Target, an MBL fold metallo-hydrolase from Nocardiopsaceae: MEPQEPPDRELSHGELVDLPDRKLRVVWTPGHSPGHICLHLEDSGRLFTGDHLLPRITPHVGLHPFDGTGRDPLGCFLDSLAQIPELGATEALPAHEHRFTDLEARADEIIAHHEERLDQLSGVLTTEPATLWELATALTWRKAWADMHTFARRIALSETAAHLRLLERRGRAVRGSRRETDANTTLLWTSAAETVAAR

Starting design, an 88-residue minibinder: GNWLTLRTRPHDEDEEYALPFPLSDDEDFSEEDKRLVAEELEELIEALIESGDYEVTIEFSSGEKHDFDLRDKDSKEKLKEFLEKIKQ

Computed backbone of the complex, before any changes:
């Protein structure tokens, strides 16, 4: 019997879906997508995690032009992951890969991965303004930047932008004035710690 | 609201990306928002086609799925055609 997909838009966080012989609870887990939810089958301790929590793959979280200026998709994703251990579920059923039981450990692993990336990014920021591209090329990736496909580089840039947005929200990065170039205004980034200390 | 998920996997590795795109209004989904989504989706699909080593699945929130193997020239063309339909 396959798990049921939740109805869109009509479900609230914490709502119990009334199904025969089941206790299925909605858990809002925005981040990967703004409307992402998990479903907690409380009577059996199973959590349908969609693309939010996967046993091997770390879900991509990026910042895109359509996200606007007020959104923090990585921050939302990490907050959503942090709530997973509190649910008491014992088995995860993701949309991809395989079922698994170490949900808390996996959530902590993904959180630790992103915190390590945030620290690395914070460490490459200086008082010298840098573009998103310059910052992304200064980070470590699975493949060398020169060996990455065009699409993989775009994904890496999108991920880096999401990390910069979270660093900005944490007060560790500042959007600088744009450098005036021919066709495009390029957003620049500096370290907030160095900028604040100099003032 | 209506969503599209762009799932990609390079043939030479097992790394998979899932990229959500909103397609219609939940809140304040303006014509400008629609244009920004279409532009980003188009740029990513063009980058996938340029790379040429990806399997791509476009999955809608309705459950509708479309698969493309970008090593195949006909699949690249079908994906381009599909993108034009999505932009409408």
């Amino acid at each position: 019997m396959e798990p049921q997909e939740p109805p869109d838009r009509e479900l609230s966080h914490g709502e119990l879906v009334d199904l025969p012989d089941r206790k299925l609870r909605v858990v809002w887990t925005p981040g990967h997508s703004p409307g992402h939810i998990c479903l907690h089958l409380e009577d059996s301790g199973r959590l349908f995690t969609g693309d939010h929590l996967l046993p091997r793959i770390t879900p991509h979280v990026g910042l895109h032009p359509f996200d606007g200026t007020g959104r923090d998709p990585l921050g939302c994703f990490l907050d959503s992951l942090a709530q997973i251990p509190e649910l008491g579920a014992t088995e995860a059923l993701p949309a991809h890969e395989h079922r698994f039981t170490d949900l808390e450990a996996r959530a902590d692993e993904i959180i630790a991965h992103h915190e390590e990336r945030l620290d690395q990014l914070s460490g490459v920021l200086t008082t010298e303004p840098a573009t998103l591209w310059e910052l992304a090329t200064a980070l470590t990736w699975r493949k060398a930047w020169a060996d990455m496909h065009t699409f993989a580089r775009r994904i890496a840039l999108s991920e880096t932008a999401a990390h910069l947005r979270l660093l900005e929200r944490r007060g560790r990065a500042v959007r600088g004035s744009r450098r005036e170039t021919d066709a495009n205004t390029t957003l620049l980034w500096t370290s907030a710690a160095e900028t604040v200390a100099a003032r | 609201g209506n969503w599209l998920t762009l799932r990609t996997r390079p043939h030479d590795e097992d790394e998979e990306y899932a990229l959500p795109f909103p397609l219609s209004d939940d809140e304040d989904f303006s014509e400008e928002d629609k244009r920004l989504v279409a532009e980003e989706l188009e740029e990513l699909i063009e980058a996938l086609i340029e790379s040429g080593d990806y399997e791509v699945t476009i999955e809608f929130s309705s459950g509708e799925k479309h698969d493309f193997d970008l090593r195949d020239k006909d699949s690249k063309e079908k994906l381009k055609e599909f993108l034009e339909k999505i932009k409408q």

All structures and binding outcomes described here were predicted by computation, and none came from an assay.

The site offered two hydrophobic patches, one around target Phe151 and Ile155 and one around Pro65 and Phe66. The starting binder covered them mainly with its first helix and second strand, and formed salt bridges to target Asp51, Arg142 and Arg154. Each candidate carried replacements in the parent, meaning the best binder up to that point.

## Candidate 1: Arg7, Glu15 and Leu36

With phenylalanine in place of Arg7, isoleucine in place of Glu15 and lysine in place of Leu36, the candidate roughly matched the parent in silico and was not kept. In the first strand, Phe7 still lay against target His96 but gave up arginine's hydrogen bond to it and salt bridge to Asp51. Ile15 touched target Arg142 without pairing charges, and Lys36 kept target Phe66 but lost Pro65. Binder Glu13 gained contact with target Lys143, which may have offset some of these losses.

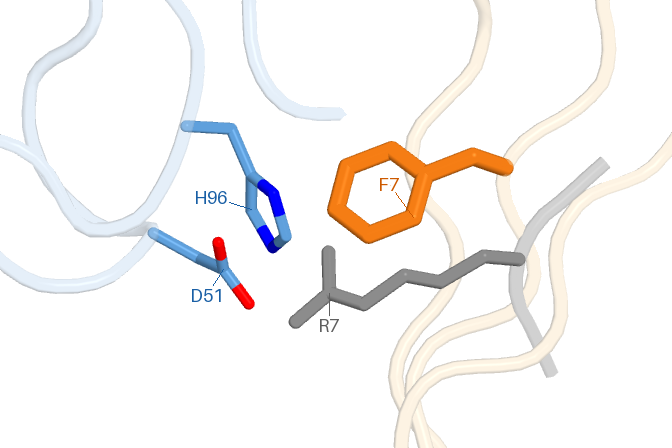
Phenylalanine in place of Arg7 beside target Asp51 and His96, with the old side chain gray, the new one orange and target residues blue. In every panel, a dashed line is a polar contact in that particular model; a bond that most other predictions lack is treated as absent in the text.

## Candidate 2: Asp12, Glu13 and Ala47

Lysine in place of Asp12, histidine in place of Glu13 and tyrosine in place of Ala47 made binding far less likely, by the model. No reliable pose emerged. The loop lost two acids near target Arg142 and Lys143, and tyrosine may have crowded target Thr150 and Phe151, where the helical alanine had fitted.

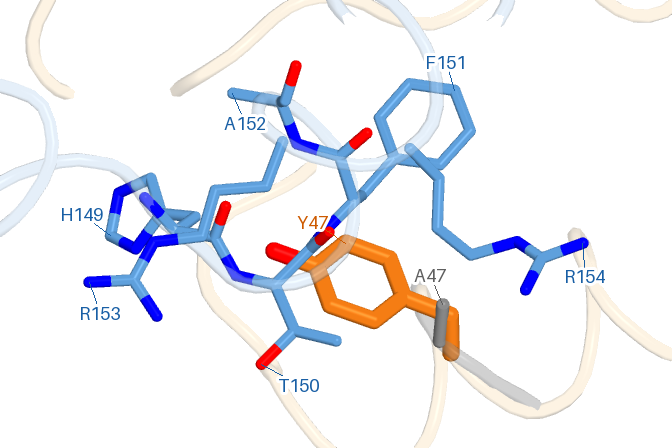
Tyrosine in place of Ala47, overlaid on the parent's pose near target Thr150, Phe151 and Arg154.

## Candidate 3: Leu36

Isoleucine in place of Leu36 underperformed in silico. This first-helix position still met target Pro65 and Phe66, but binder Glu40 lost its hydrogen bond to target His64, and binder Pro20 lost target His32. Branching closer to the backbone may have disturbed how the helix sat.

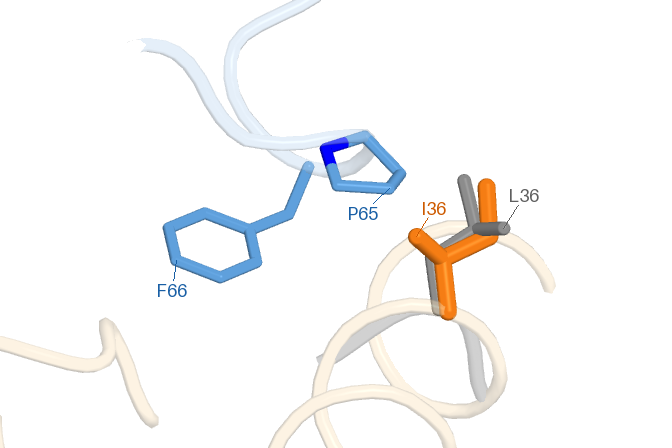
Isoleucine in place of Leu36 beside target Pro65 and Phe66.

## Candidate 4: Asp33

With alanine in place of Asp33, the candidate was more likely to bind, by the model, and became the parent. The aspartate, in the first helix, had made no stable contact, and alanine only grazed target Phe66, while binder Trp3 lost target Pro34. The contacts did not explain the gain, though alanine's helix preference or the removal of a charge near a hydrophobic patch might.

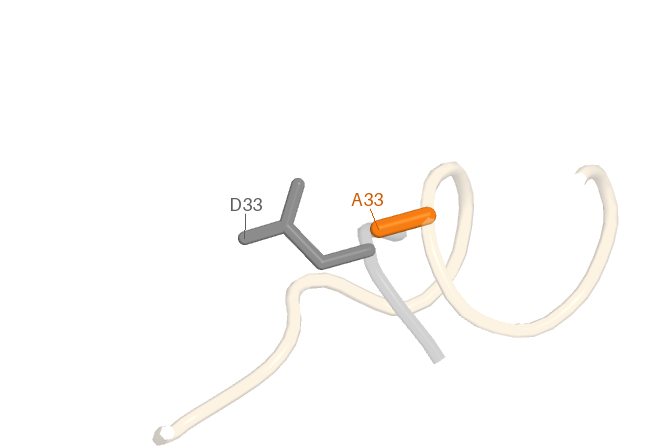
Alanine in place of Asp33, with no target residue near enough to draw.

## Candidate 5: Asn2, Glu15 and Ala18

This candidate combined tyrosine in place of Asn2, tyrosine in place of Glu15 and valine in place of Ala18, and it underperformed in silico. Position 2 remained uninvolved. Tyr15 reached target Arg142, which Glu15 did not steadily touch in this parent, and Val18 firmed up a marginal contact with target His32. Binder Tyr17 and Asp53 also gained contacts, so the added packing left the decline unexplained.

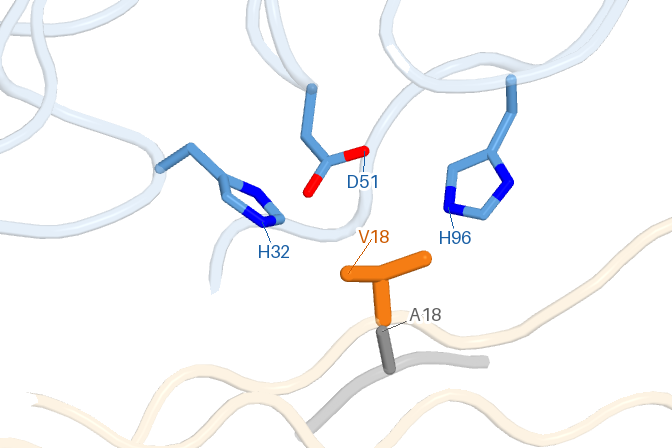
Valine in place of Ala18 near target His32, Asp51 and His96.

## Candidate 6: Glu13, Asp14, Leu36 and Tyr54

By the model, binding became far less likely with glycine in place of Glu13, tyrosine in place of both Asp14 and Leu36, and methionine in place of Tyr54. The binder could not be placed reliably. In the parent, Glu13 had paired with target Lys143, while Leu36 and Tyr54 each met one hydrophobic patch. Disturbing these separate anchors together was a plausible cause.

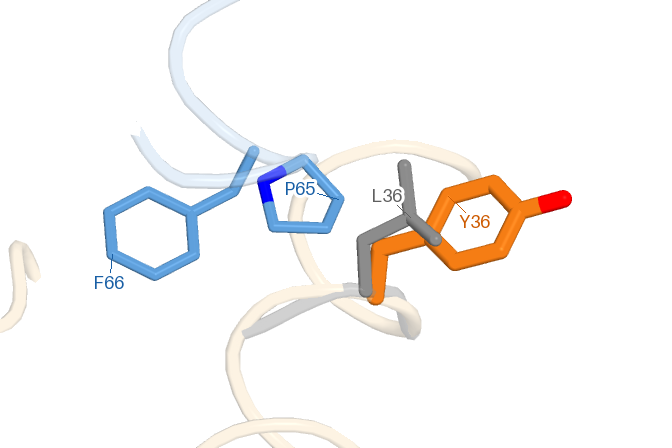
Tyrosine in place of Leu36, overlaid on the parent's pose beside target Pro65 and Phe66.

## Candidate 7: Asp28, Phe29 and Ser61

Tyrosine in place of both Asp28 and Phe29, with aspartate in place of Ser61, underperformed severely in silico. None of these loop positions had held the target before, and the new tyrosines only brushed target Gly35 and Phe66. The binder shifted, and its Glu43 stopped packing against target Arg154. No single replacement could be blamed.

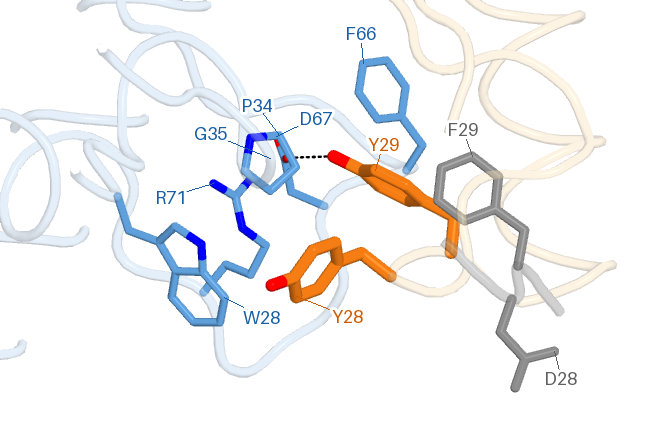
Tyrosine in place of Asp28 and Phe29 near target Gly35, Phe66 and Arg71, with the parent overlaid on the new pose.

## Candidate 8: Asp28, Ala47 and Ser51

Carrying tyrosine in place of Asp28, isoleucine in place of Ala47 and glutamate in place of Ser51, the candidate outperformed the parent in silico, and all three replacements were kept. This time Tyr28 settled against target Pro34, Phe66, Asp67 and Arg71, hydrogen bonding to the arginine. On the helix, Ile47 offered target Thr150 and Phe151 more nonpolar surface than alanine had. Position 51 exchanged contact with target His149 for a hydrogen bond to the Thr150 backbone. Any of these could have contributed.

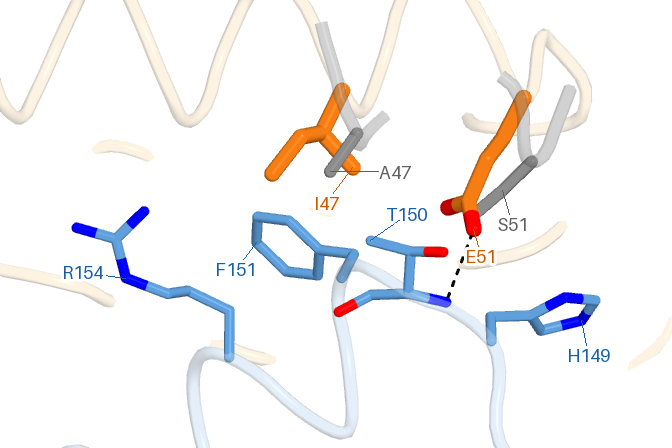
Isoleucine in place of Ala47 and glutamate in place of Ser51 beside target His149, Thr150, Phe151 and Arg154.

## Candidate 9: Thr8, Asp26, Glu40 and Leu48

Isoleucine in place of Thr8, serine in place of Asp26, threonine in place of Glu40 and phenylalanine in place of Leu48 left the candidate far less likely to bind, by the model. Its pose was uncertain, even though serine removed a like charge near target Glu10. Short, neutral threonine probably could not reproduce Glu40's bonds to target His64 and Arg154, and larger residues at 8 and 48 may have crowded target Phe151.

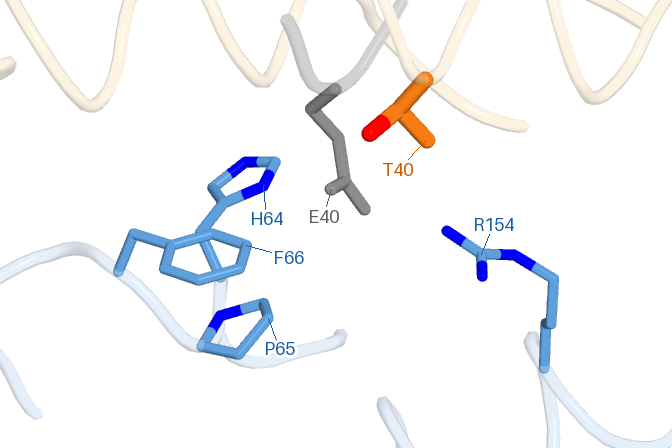
Threonine in place of Glu40 near target His64, Pro65, Phe66 and Arg154.

## Candidate 10: Thr5, Arg7, Ala18 and Phe21

The strands received lysine in place of Thr5, glutamine in place of Arg7, asparagine in place of Ala18 and tryptophan in place of Phe21, and the result underperformed by a wide margin in silico. Lys5 paired with target Asp51, but Gln7 lost target His96, and Asn18 made only glancing contacts. Trp21 met target His64 instead of Phe66. In the shifted pose, binder Pro22 and Glu40 also left Phe66, suggesting that the new salt bridge could not compensate for disrupted packing.

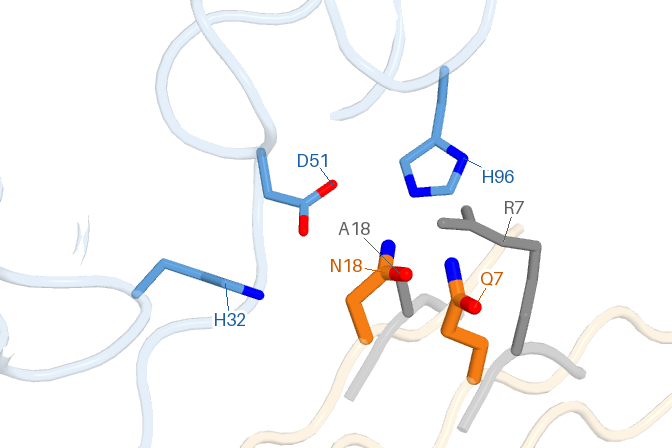
Asparagine in place of Ala18 and glutamine in place of Arg7 near target His32, Asp51 and His96.

## Candidate 11: Tyr17, Val37, Glu43 and Tyr54

With asparagine in place of Tyr17, phenylalanine in place of Val37, lysine in place of Glu43 and arginine in place of Tyr54, binding was far less likely, by the model. There was no dependable pose to inspect. Both tyrosines had rested on target Phe151, which polar replacements probably suited poorly. Lys43 also reversed a charge that had paired with target Arg154, and Phe37 added bulk where valine had met target Phe66.

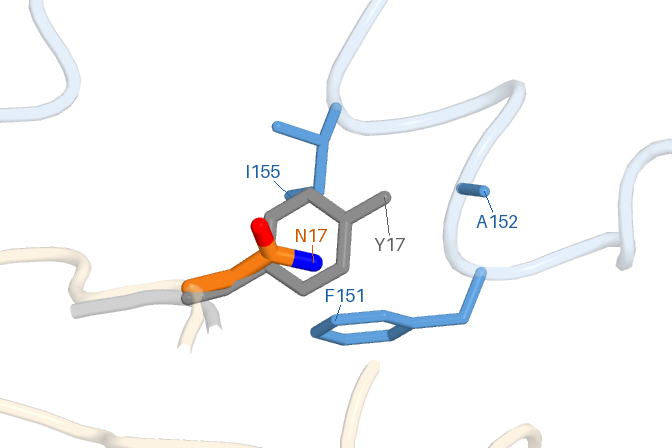
Asparagine in place of Tyr17, overlaid on the parent's pose beside target Phe151, Ala152 and Ile155.

## Candidate 12: Glu43, Leu48 and Glu51

Lysine in place of Glu43, isoleucine in place of Leu48 and phenylalanine in place of Glu51 underperformed heavily in silico. The complex had no trustworthy pose. These helix replacements removed the acid facing target Arg154 and the hydrogen bond partner of target Thr150, and reshaped a side chain against Phe151. Charge repulsion was again a suspect, although Lys43 was never tested alone.

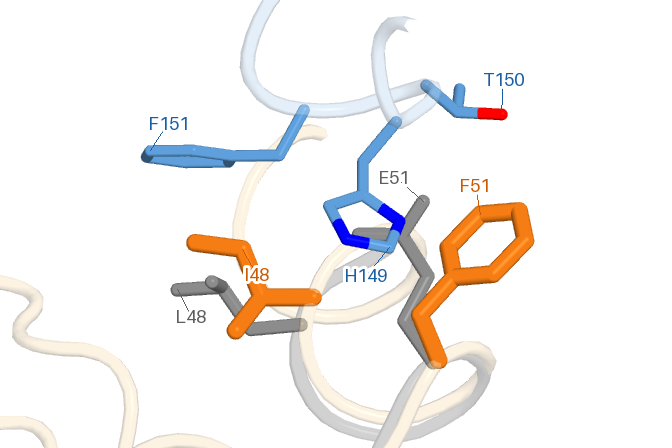
Phenylalanine in place of Glu51 and isoleucine in place of Leu48, overlaid on the parent's pose near target His149, Thr150 and Phe151.

## Candidate 13: Thr8, Glu13, Glu15 and Val37

Valine in place of Thr8, aspartate in place of Glu13, tyrosine in place of Glu15 and alanine in place of Val37 made binding more likely, by the model, and this candidate became the parent. Val8 stayed on target Phe151, while Asp13 moved the salt bridge from target Lys143 to Arg142. Tyr15 lay against target Ile57 and Arg142 and hydrogen bonded to the Thr58 backbone, where glutamate had paired with Arg142.

Ala37 kept target Phe66, and its smaller size may have let binder Phe29 reach target Pro34, Phe66 and Arg71. The gain came despite binder Leu36 and Glu40 leaving Phe66, and Glu40 losing its salt bridge to target Arg154.

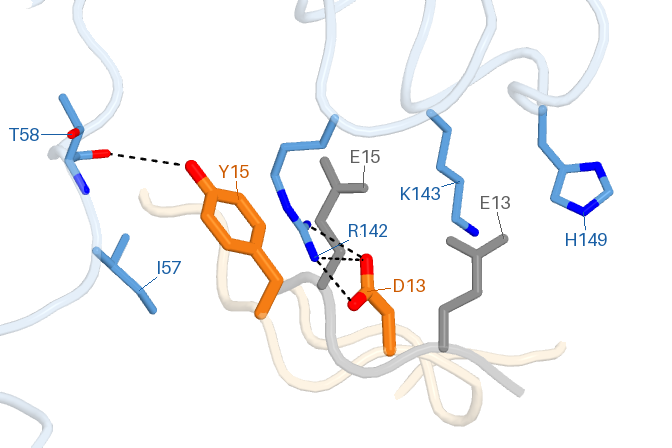
Tyrosine in place of Glu15 and aspartate in place of Glu13 near target Ile57, Thr58, Arg142 and Lys143.

## Candidate 14: Arg7, Pro20, Phe21 and Ala33

A candidate with glutamine in place of Arg7, methionine in place of Pro20, tyrosine in place of Phe21 and leucine in place of Ala33 greatly underperformed in silico. The pose moved: Gln7 lost target Asp51 and His96, Met20 left target His32 and Ser33, and positions 21 and 33 left target Phe66. Binder Leu19 also came off target His60 and Phe151. Losing the rigid proline may have helped unseat the second strand.

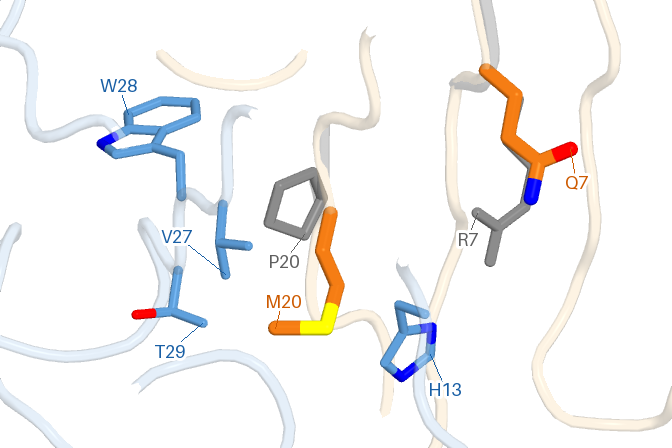
Methionine in place of Pro20 and glutamine in place of Arg7, with target His13, Val27, Trp28 and Thr29 and the parent overlaid on the new pose.

## Candidate 15: Tyr15

Histidine in place of Tyr15 left binding about as likely, by the model, and the parent was retained. The smaller ring only skimmed target Ile57 and Arg142 and lost the hydrogen bond to Thr58, suggesting that tyrosine's contacts there were dispensable.

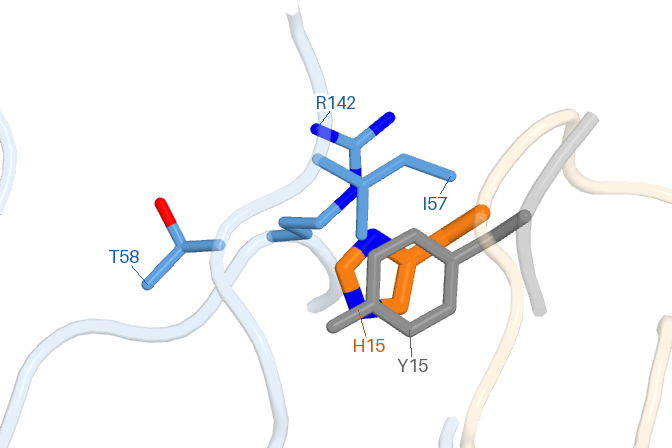
Histidine in place of Tyr15 beside target Ile57, Thr58 and Arg142.

## The resulting design

Candidate 13 was the best overall, with a confidently predicted interface, and it far outperformed the starting design in silico. It had accumulated Val8, Asp13, Tyr15, Tyr28, Ala33, Ala37, Ile47 and Glu51.

Final sequence: GNWLTLRVRPHDDDYEYALPFPLSDDEYFSEEAKRLAAEELEELIEILIEEGDYEVTIEFSSGEKHDFDLRDKDSKEKLKEFLEKIKQ

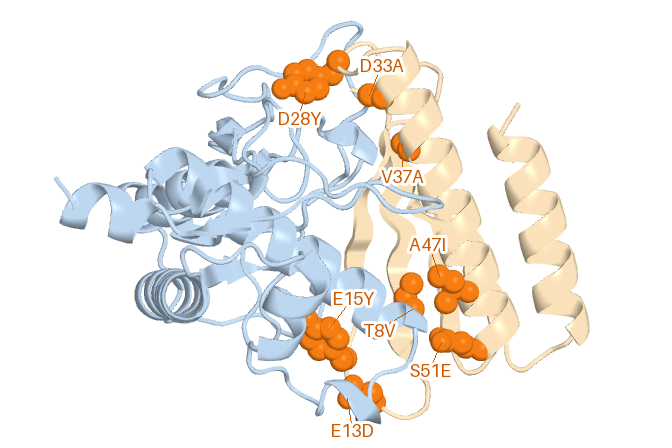
The final complex, with the target pale blue, the binder pale orange and side chains that differ from the start as orange spheres.

## What the predictions favored

The predictions favored nonpolar cover for both patches. Binder Val8, Tyr17, Leu19, Leu44, Ile47, Leu48 and Tyr54 surrounded target Phe151. Target Phe66 took the rings of binder Phe21, Pro22 and Phe29 together with small helix residues at 33 and 37; Tyr28 was no longer among the main contacts. Single replacements supported alanine over aspartate at 33 and leucine over isoleucine at 36.

Around these patches, the favored binder placed acids at 13, 40, 43 and 51, facing target Arg142, His64, Arg154 and the Thr150 backbone, respectively. Binder Pro20 sat on target His32 and Ser33. Binder Arg7 engaged target Asp51 and His96, although phenylalanine was tolerated there in one combination, and position 15 accepted several side chains.

The changes to avoid were lysine at 43, glutamine at 7, polar replacements for the tyrosines on target Phe151, and new aromatic bulk along the contact face of the first helix. Each appeared only alongside other replacements, so these cautions remained inferences from the predictions.